The target is a DUF2087 domain-containing protein from an unclassified Sphingopyxis.

Target sequence: MVRSGPAALFGRLSTLLRNIAPGTNRNDQVMALIAACISEGVVTKREIIAVTGLLGFKRYHVTQHLDYGVGHDRASGLWRRNRDGSYSLFA

Starting nanobody, numbered sequentially along the chain: QVQLQESGGGLVQPGGSLRLSCAASGSISSIEFAGWYRQAPGKQREPVAISITESRTLYAEPVKGRFTISRDNAQNKVYLQMNSLKPEDTAVYYCWLQFVGSDDSSWGQGTQVTVSS

Structure prediction before any mutation:
């Protein structure tokens, strides 16, 4: 799989935020944004907090949802926390 | 309790350079994250660059290779070196900082950059 480099990340994340329907609550926006970060190779808690912070989301809110979404499979969570501290989406 | 002041903007010809500075004052700890965003008239703000660590930086595609974010953690200052400026870089530029131990980030009032013949 070929991904655009990190430089395209901000464009894709901004487009995601614009395309979320008006009235989508802030919690759902944060979860979608976190998943998008992980999908684009922004995979550690520190990196995710930094990128989402620049996009206008508070550290506490992002951390809470990142931790909330952790599971061991697609039925139990939105992403896994790996031993090295990175996060991965489920296949 | 934290105030950020951007400086270094101005009018410059296409192909020119500017260096933006952001100084933090008030009740501050060390900088954890630093970034810049910009907003042109009639457009939504867009991220420009972020410094996650001293060696981990990300740039928006339109500025990659032309802009460089850097920081001086000892002085709590952040910089954006802007080279090869184009008319489409015209915008108000805002710095953004998040400090160690803070749940909130801070950003400043902005500095105008105008690239025009």
């Amino acid at each position: 799989m070929v991904r655009s480099g990190p430089a395209a990340l901000f464009g894709r994340l901004s487009t995601l935020l614009r395309n979320i329907a008006p009235g989508t609550n802030r919690n759902d926006q944060v979860m979608a944004l976190i998943a998008a970060c992980i999908s684009e190779g922004v995979v550690t808690k520190r990196e995710i907090i930094a990128v989402t912070g620049l996009l206008g989301f508070k550290r506490y809110h992002v951390t809470q949802h990142l931790d909330y979404g952790v599971g061991h499979d697609r039925a139990s969570g939105l992403w896994r926390r790996n031993r090295d501290g990175s996060y991965s989406l489920f296949a | 309790q934290v105030q950020l002041q951007e400086s270094g903007g101005g009018l410059v010809q296409p192909g020119g350079s500017l260096r933006l500075s952001c100084a933090a004052s008030g009740s501050i700890s060390s900088i954890e994250f630093a970034g810049w965003y910009r907003q042109a008239p009639g457009k939504q703000r867009e991220p420009v660059a972020i410094s996650i660590t001293e060696s981990r930086t990300l740039y928006a595609e339109p500025v990659k290779g032309r802009f460089t974010i850097s920081r001086d953690n000892a002085q709590n200052k952040v910089y954006l070196q802007m080279n090869s400026l184009k008319p489409e870089d015209t915008a108000v530029y805002y710095c953004w900082l998040q400090f160690v131990g803070s749940d909130d980030s801070s950003w400043g009032q902005g500095t105008q950059v105008t690239v025009s013949s």

Every structure and outcome here is a computer model's prediction about the interface, not a laboratory measurement.

## Mutant 1

Problem: Binder F33 rests against target R46, I49 and A50, and binder R56 forms a salt bridge with target E47. What follows from F to Y at position 33 and R to Y at position 56?

Solution: The pair is predicted to be strongly deleterious, and the start remains the running best. No reliable complex emerges. The hydroxyl added at 33 may suit its partly nonpolar site poorly, but neither edit is isolated.

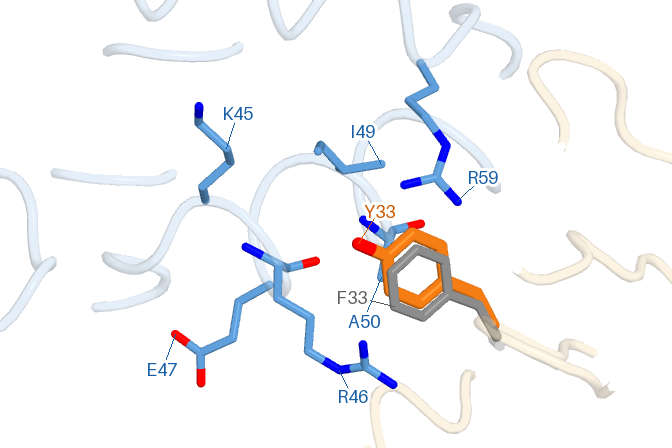
F to Y at position 33 is overlaid on the earlier pose near target R46, I49 and A50, with the old side chain gray, the new orange and the target blue. The close-ups each come from a single predicted structure, whose polar contacts are dashed; some don't hold up in repeat predictions, and the text doesn't count them.

## Mutant 2

Problem: Binder L58 contacts target P6 and F10, while binder Q98 grazes target R59. How do L to G at position 58 and Q to E at position 98 fare?

Solution: They score far below the running best and are dropped. The binder's placement becomes uncertain, possibly because glycine strips nonpolar cover from target F10, though the glutamate may contribute.

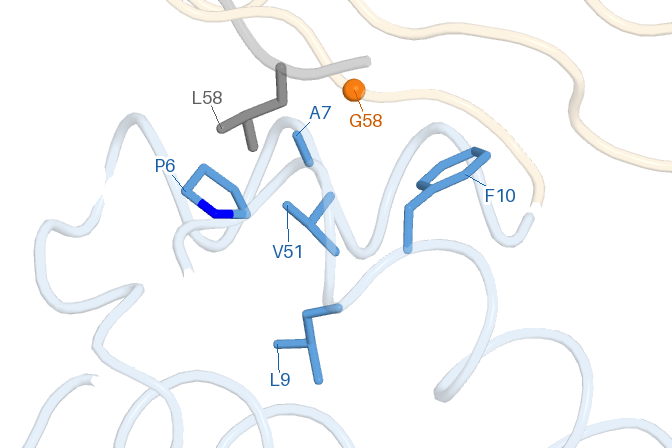
L to G at position 58 appears beside target P6 and F10.

## Mutant 3

Problem: Binder R56 pairs with target E47, and binder Y59 brushes target P6, A7 and F10. What do R to K at position 56 and Y to W at position 59 do?

Solution: They are expected to hurt and are not kept. Lysine preserves the salt bridge and lies against E47, while tryptophan skims target A7, A8 and F10. These contacts do not explain the decline.

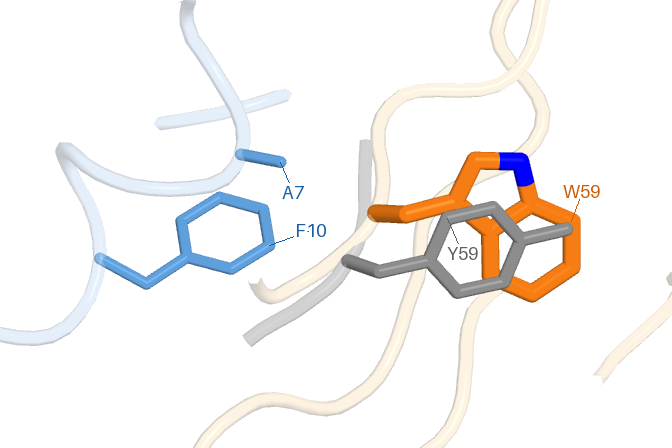
Y to W at position 59 is shown with target A7 and F10.

## Mutant 4

Problem: In the binder's CDR3 loop, D103 lightly touches target K58, R59 and Y60. What is the effect of D to E at position 103?

Solution: The edit is predicted to be neutral, and D103 stays. Glutamate keeps the charge and the same faint contacts, so its extra reach seems to add little.

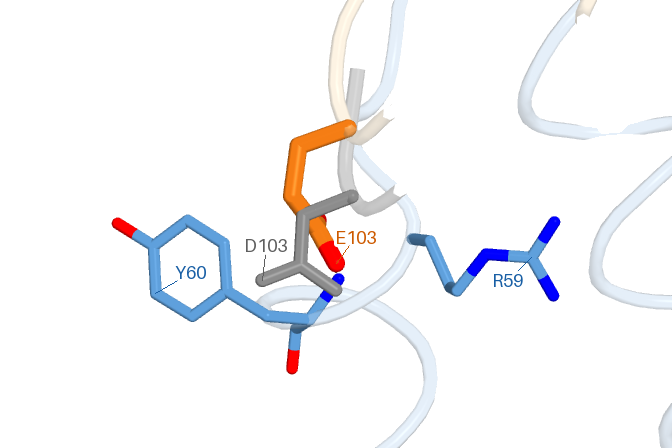
D to E at position 103 appears near target R59 and Y60.

## Mutant 5

Problem: Binder F33 lies on target R46, I49 and A50, while binder Y59 skirts target P6, A7 and F10. What about F to W at position 33 with Y to W at position 59?

Solution: This mutant is expected to hurt greatly and is discarded. It has no dependable pose. Tryptophan may fit poorly at 33, although W59 also appears in the unfavorable mutant 3.

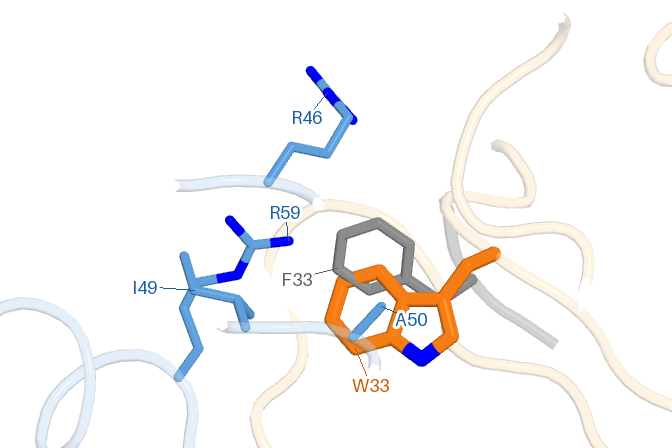
F to W at position 33 is drawn with target R46, I49 and A50.

## Mutant 6

Problem: Binder I50, in CDR2, sits against target F10, A50 and L54. How does I to L at position 50 compare?

Solution: It is predicted to be beneficial and becomes the running best. Leucine retains those contacts and adds target V51. Moving the side chain's branch outward probably fits this nonpolar, helical surface better at no cost in size.

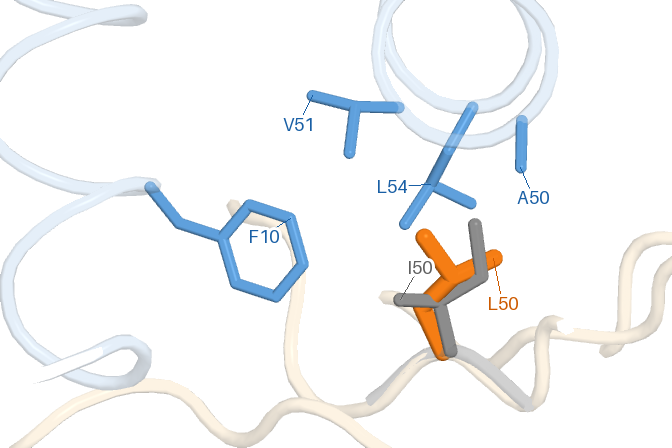
I to L at position 50 is shown among target F10, A50, V51 and L54.

## Mutant 7

Problem: Binder F33 contacts target R46, I49 and A50. Binder I52 rests on target E47 and A50, and its backbone hydrogen-bonds to R46. What follows from F to L at position 33 and I to N at position 52?

Solution: The mutant scores far below the running best and is set aside. The model cannot place it reliably. Both edits may weaken the nonpolar packing around target A50.

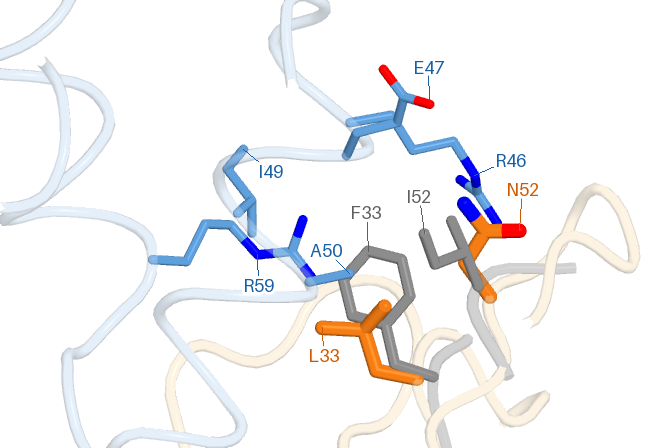
F to L at position 33 and I to N at position 52 are overlaid on the earlier pose near target R46, E47 and A50.

## Mutant 8

Problem: Binder F33 covers target R46, I49 and A50, whereas binder F99 only grazes target R59. How do F to M at position 33 and F to E at position 99 fare?

Solution: They are predicted to be strongly deleterious, and neither is kept. No trustworthy pose remains. Flexible methionine may be a poor substitute for a flat ring, but the change at 99 could also matter.

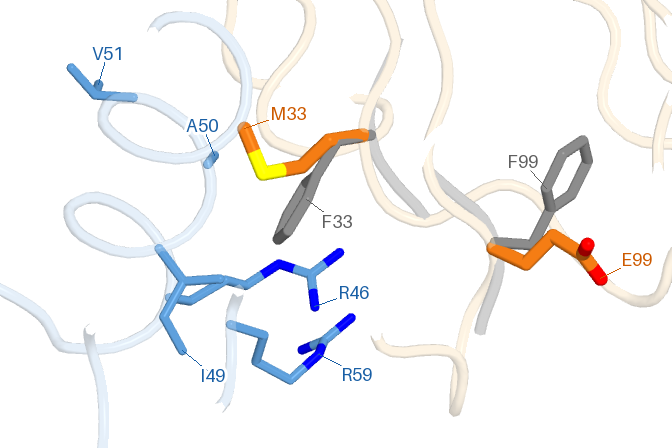
F to M at position 33 and F to E at position 99 are overlaid on the earlier pose near target R46, I49, A50 and R59.

## Mutant 9

Problem: Binder R56 forms a salt bridge with target E47. What does R to P at position 56 do?

Solution: It scores about level with the running best, which stands. Proline makes no lasting contact. Binder I52 loses its hydrogen bond to target R46, and binder D104 its bridge to target K58. Meanwhile, binder R45 hydrogen-bonds to the target L54 backbone, the binder T53 backbone bonds to target R46, and binder W96 meets target A50. The E47 bridge appears dispensable, perhaps because other contacts compensate.

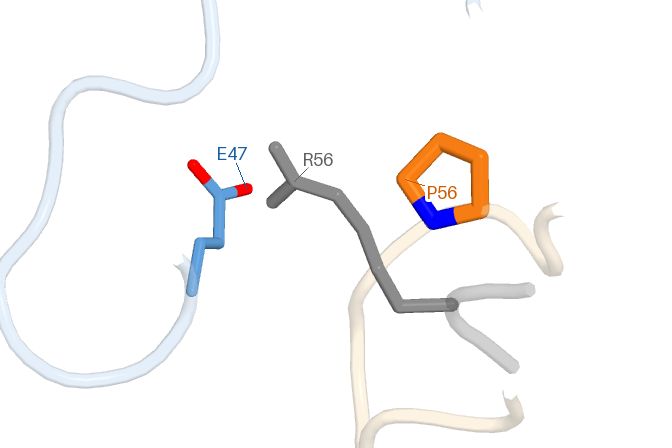
R to P at position 56 appears beside target E47.

## Mutant 10

Problem: Binder R56 pairs with target E47, and binder S102 now only brushes target R59. What comes of R to N at position 56 and S to D at position 102?

Solution: The pair is expected to help and joins L50 in the running best. N56 hardly reaches E47, while the D102 backbone hydrogen-bonds to R59. Added negative charge plausibly suits the target's basic K58–R59 loop, though the credit cannot be divided between the edits.

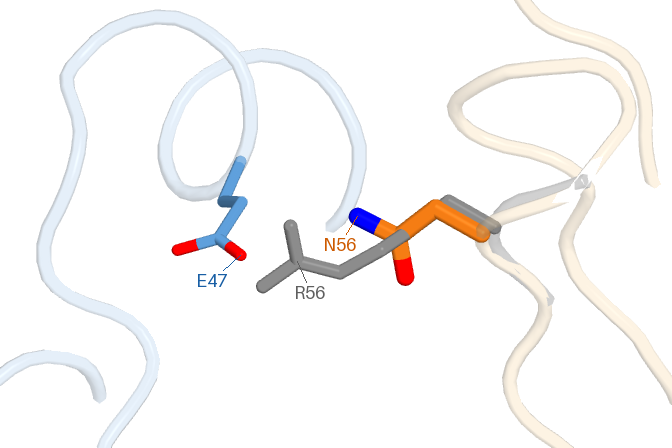
R to N at position 56 is shown with target E47.

## Mutant 11

Problem: The binder D102 backbone bonds to target R59, and binder D104 forms a salt bridge with target K58. What about D to S at position 102 and D to G at position 104?

Solution: The mutant scores below the running best, so both aspartates stay. S102 merely grazes R59, and G104 has no stable contact. Binder P47 gains target L55, while binder E61 loses target A8. Removing acidic groups beside the basic loop is the likely cost.

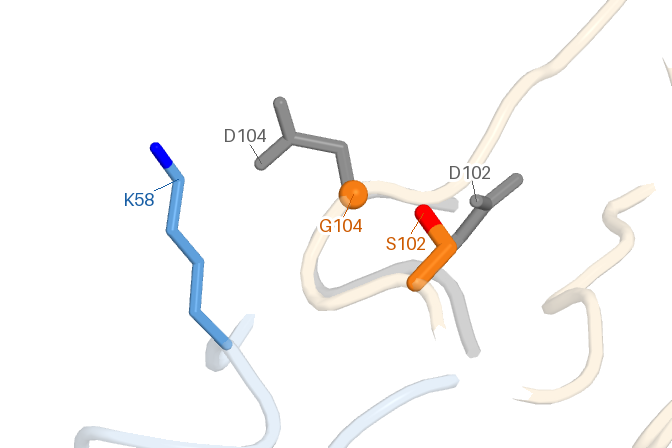
D to S at position 102 and D to G at position 104 appear with target K58.

## Mutant 12

Problem: Binder T53 skims target R46, and binder D104 pairs with target K58. How do T to G at position 53 and D to Q at position 104 compare?

Solution: They are predicted to be deleterious and are dropped. Neither new residue holds a contact, although binder Q44 gains a hydrogen bond to target R18. The lost charge pair may matter, as may glycine's flexibility.

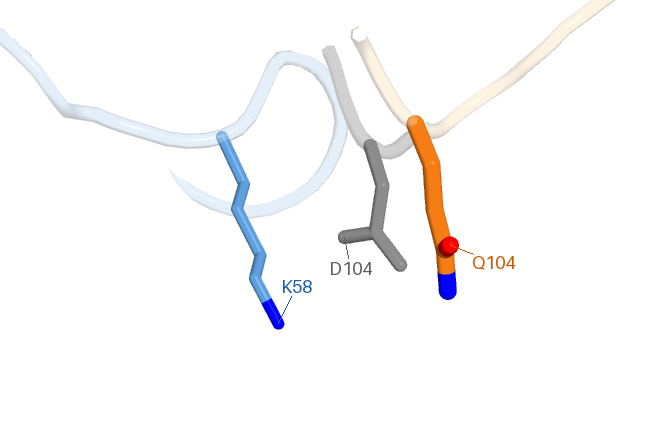
D to Q at position 104 is drawn beside target K58.

## Mutant 13

Problem: Binder F33 meets target R46, I49 and A50, and binder L58 meets target P6 and F10. What do F to W at position 33 and L to W at position 58 do?

Solution: They are expected to hurt severely, leaving the running best unchanged. No reliable arrangement is found, perhaps because one or both tryptophans crowd sites that are already filled.

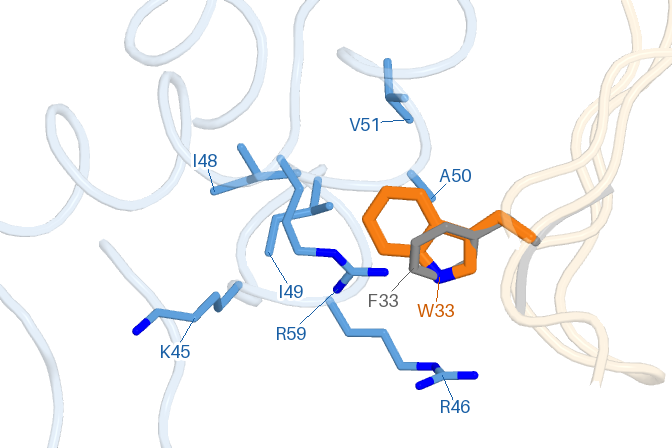
F to W at position 33 is overlaid on the earlier pose near target R46, I49 and A50.

## Mutant 14

Problem: Binder L50 nestles among target F10, A50, V51 and L54, while binder F99 brushes target R59. What follows from L to F at position 50 and F to L at position 99?

Solution: This mutant scores far below the running best and is discarded. Its pose is uncertain. A site that accepts isoleucine and leucine may be too tight for a ring, though losing F99 is another possible cause.

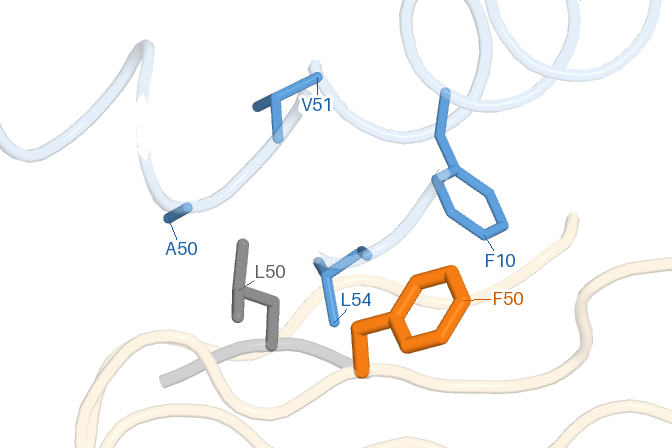
L to F at position 50 appears among target F10, A50, V51 and L54.

## Mutant 15

Problem: Binder F33 contacts target R46, I49 and A50. Binder I52 lies against target R46, E47 and A50, with its backbone bonded to R46. How do F to D at position 33 and I to L at position 52 fare?

Solution: They are predicted to be strongly deleterious and are not kept. D33 forms a salt bridge with R46 and touches A50 but loses I49, while L52 retains only E47. Binder E32 adds contacts with target R46 and binder P47 with target L55, but binder E61 leaves target A8 and the bridge to target K58 breaks. A new charge pair apparently cannot offset these losses.

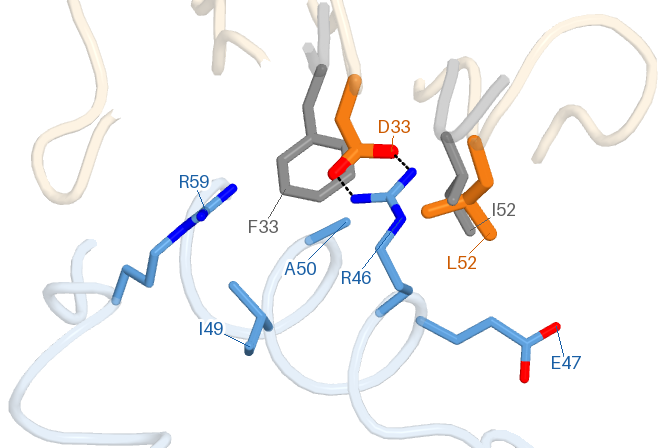
F to D at position 33 and I to L at position 52 are shown with target R46, E47, I49 and A50.

## Mutant 16

Problem: Binder E32, in CDR1, forms salt bridges with target R46 and R59, and binder Q98 grazes R59. What comes of E to D at position 32 and Q to M at position 98?

Solution: The mutant scores above the running best and replaces it. D32 keeps both bridges, and M98 settles against R59. Binder D103 gains a backbone-to-backbone hydrogen bond with R59 and binder D104 presses on target K58, though binder I52 loses its packing against R46. A closer fit of CDR3 to the basic loop may explain the gain, but neither edit is tested alone.

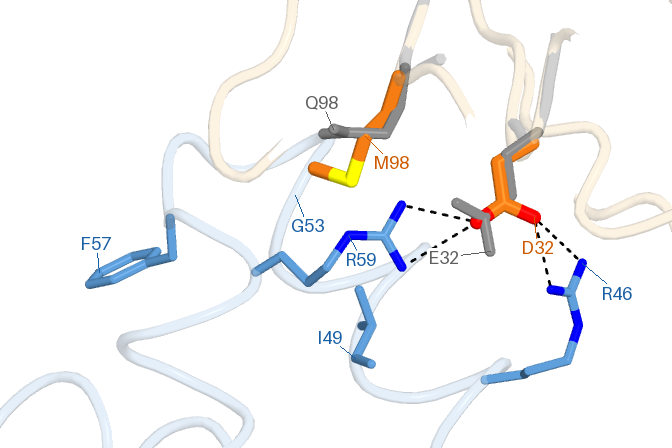
E to D at position 32 and Q to M at position 98 appear with target R46 and R59.

## Mutant 17

Problem: Binder D32 bridges target R46 and R59. What is the effect of D to P at position 32?

Solution: It is expected to hurt greatly, so D32 stays. The model finds no dependable complex. Proline removes the charge that pairs with both arginines and may also distort CDR1.

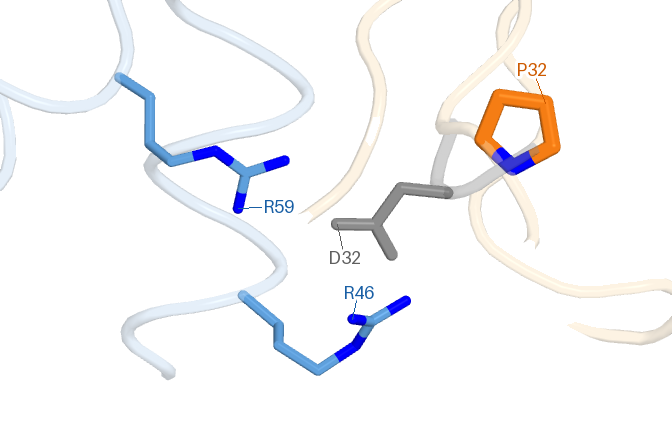
D to P at position 32 is overlaid on the earlier pose near target R46 and R59.

## Mutant 18

Problem: Binder L58 rests on target F10, and binder G101 just reaches target R59. How do L to M at position 58 and G to Q at position 101 compare?

Solution: They score below the running best and are dropped. M58 keeps F10 and adds target V51, while Q101 still only brushes R59. The contacts leave this decline unexplained.

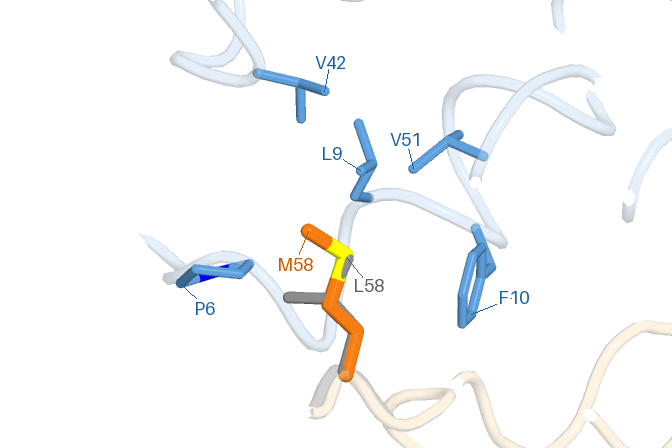
L to M at position 58 is drawn with target F10 and V51.

## What the predictions favor

The overall best is mutant 16, which scores far above the start. It carries E to D at position 32, I to L at position 50, R to N at position 56, Q to M at position 98 and S to D at position 102.

Final sequence: QVQLQESGGGLVQPGGSLRLSCAASGSISSIDFAGWYRQAPGKQREPVALSITESNTLYAEPVKGRFTISRDNAQNKVYLQMNSLKPEDTAVYYCWLMFVGDDDSSWGQGTQVTVSS

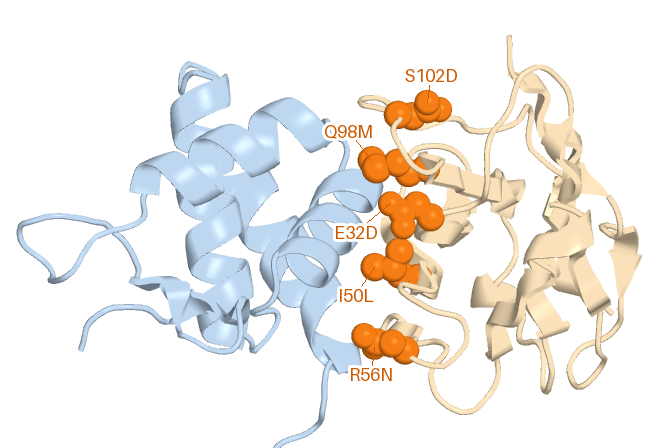
The final complex shows the target in pale blue, the binder in pale orange and the changed side chains as orange spheres.

Against the target's helices, the predictions favor closely fitted nonpolar side chains: binder F33, L50, I52 and L58, supported by Y37, P47 and W96. Leucine at 50 is the only gain traced to a single edit. Every replacement of F33 scores far lower, though always alongside another edit.

Around target R46, K58 and R59, they favor an acidic binder surface. This means aspartate at 32 to bridge the arginines, acidic residues at 102 through 104, and methionine at 98 against R59. Binder position 56 need not form a salt bridge.

The predictions argue against proline at 32. Less certainly, because the edits come in pairs, they disfavor large rings at 50 or 58, glycine at 58, polar residues at 33 or 52, replacing F99, and removing negative charge from CDR3.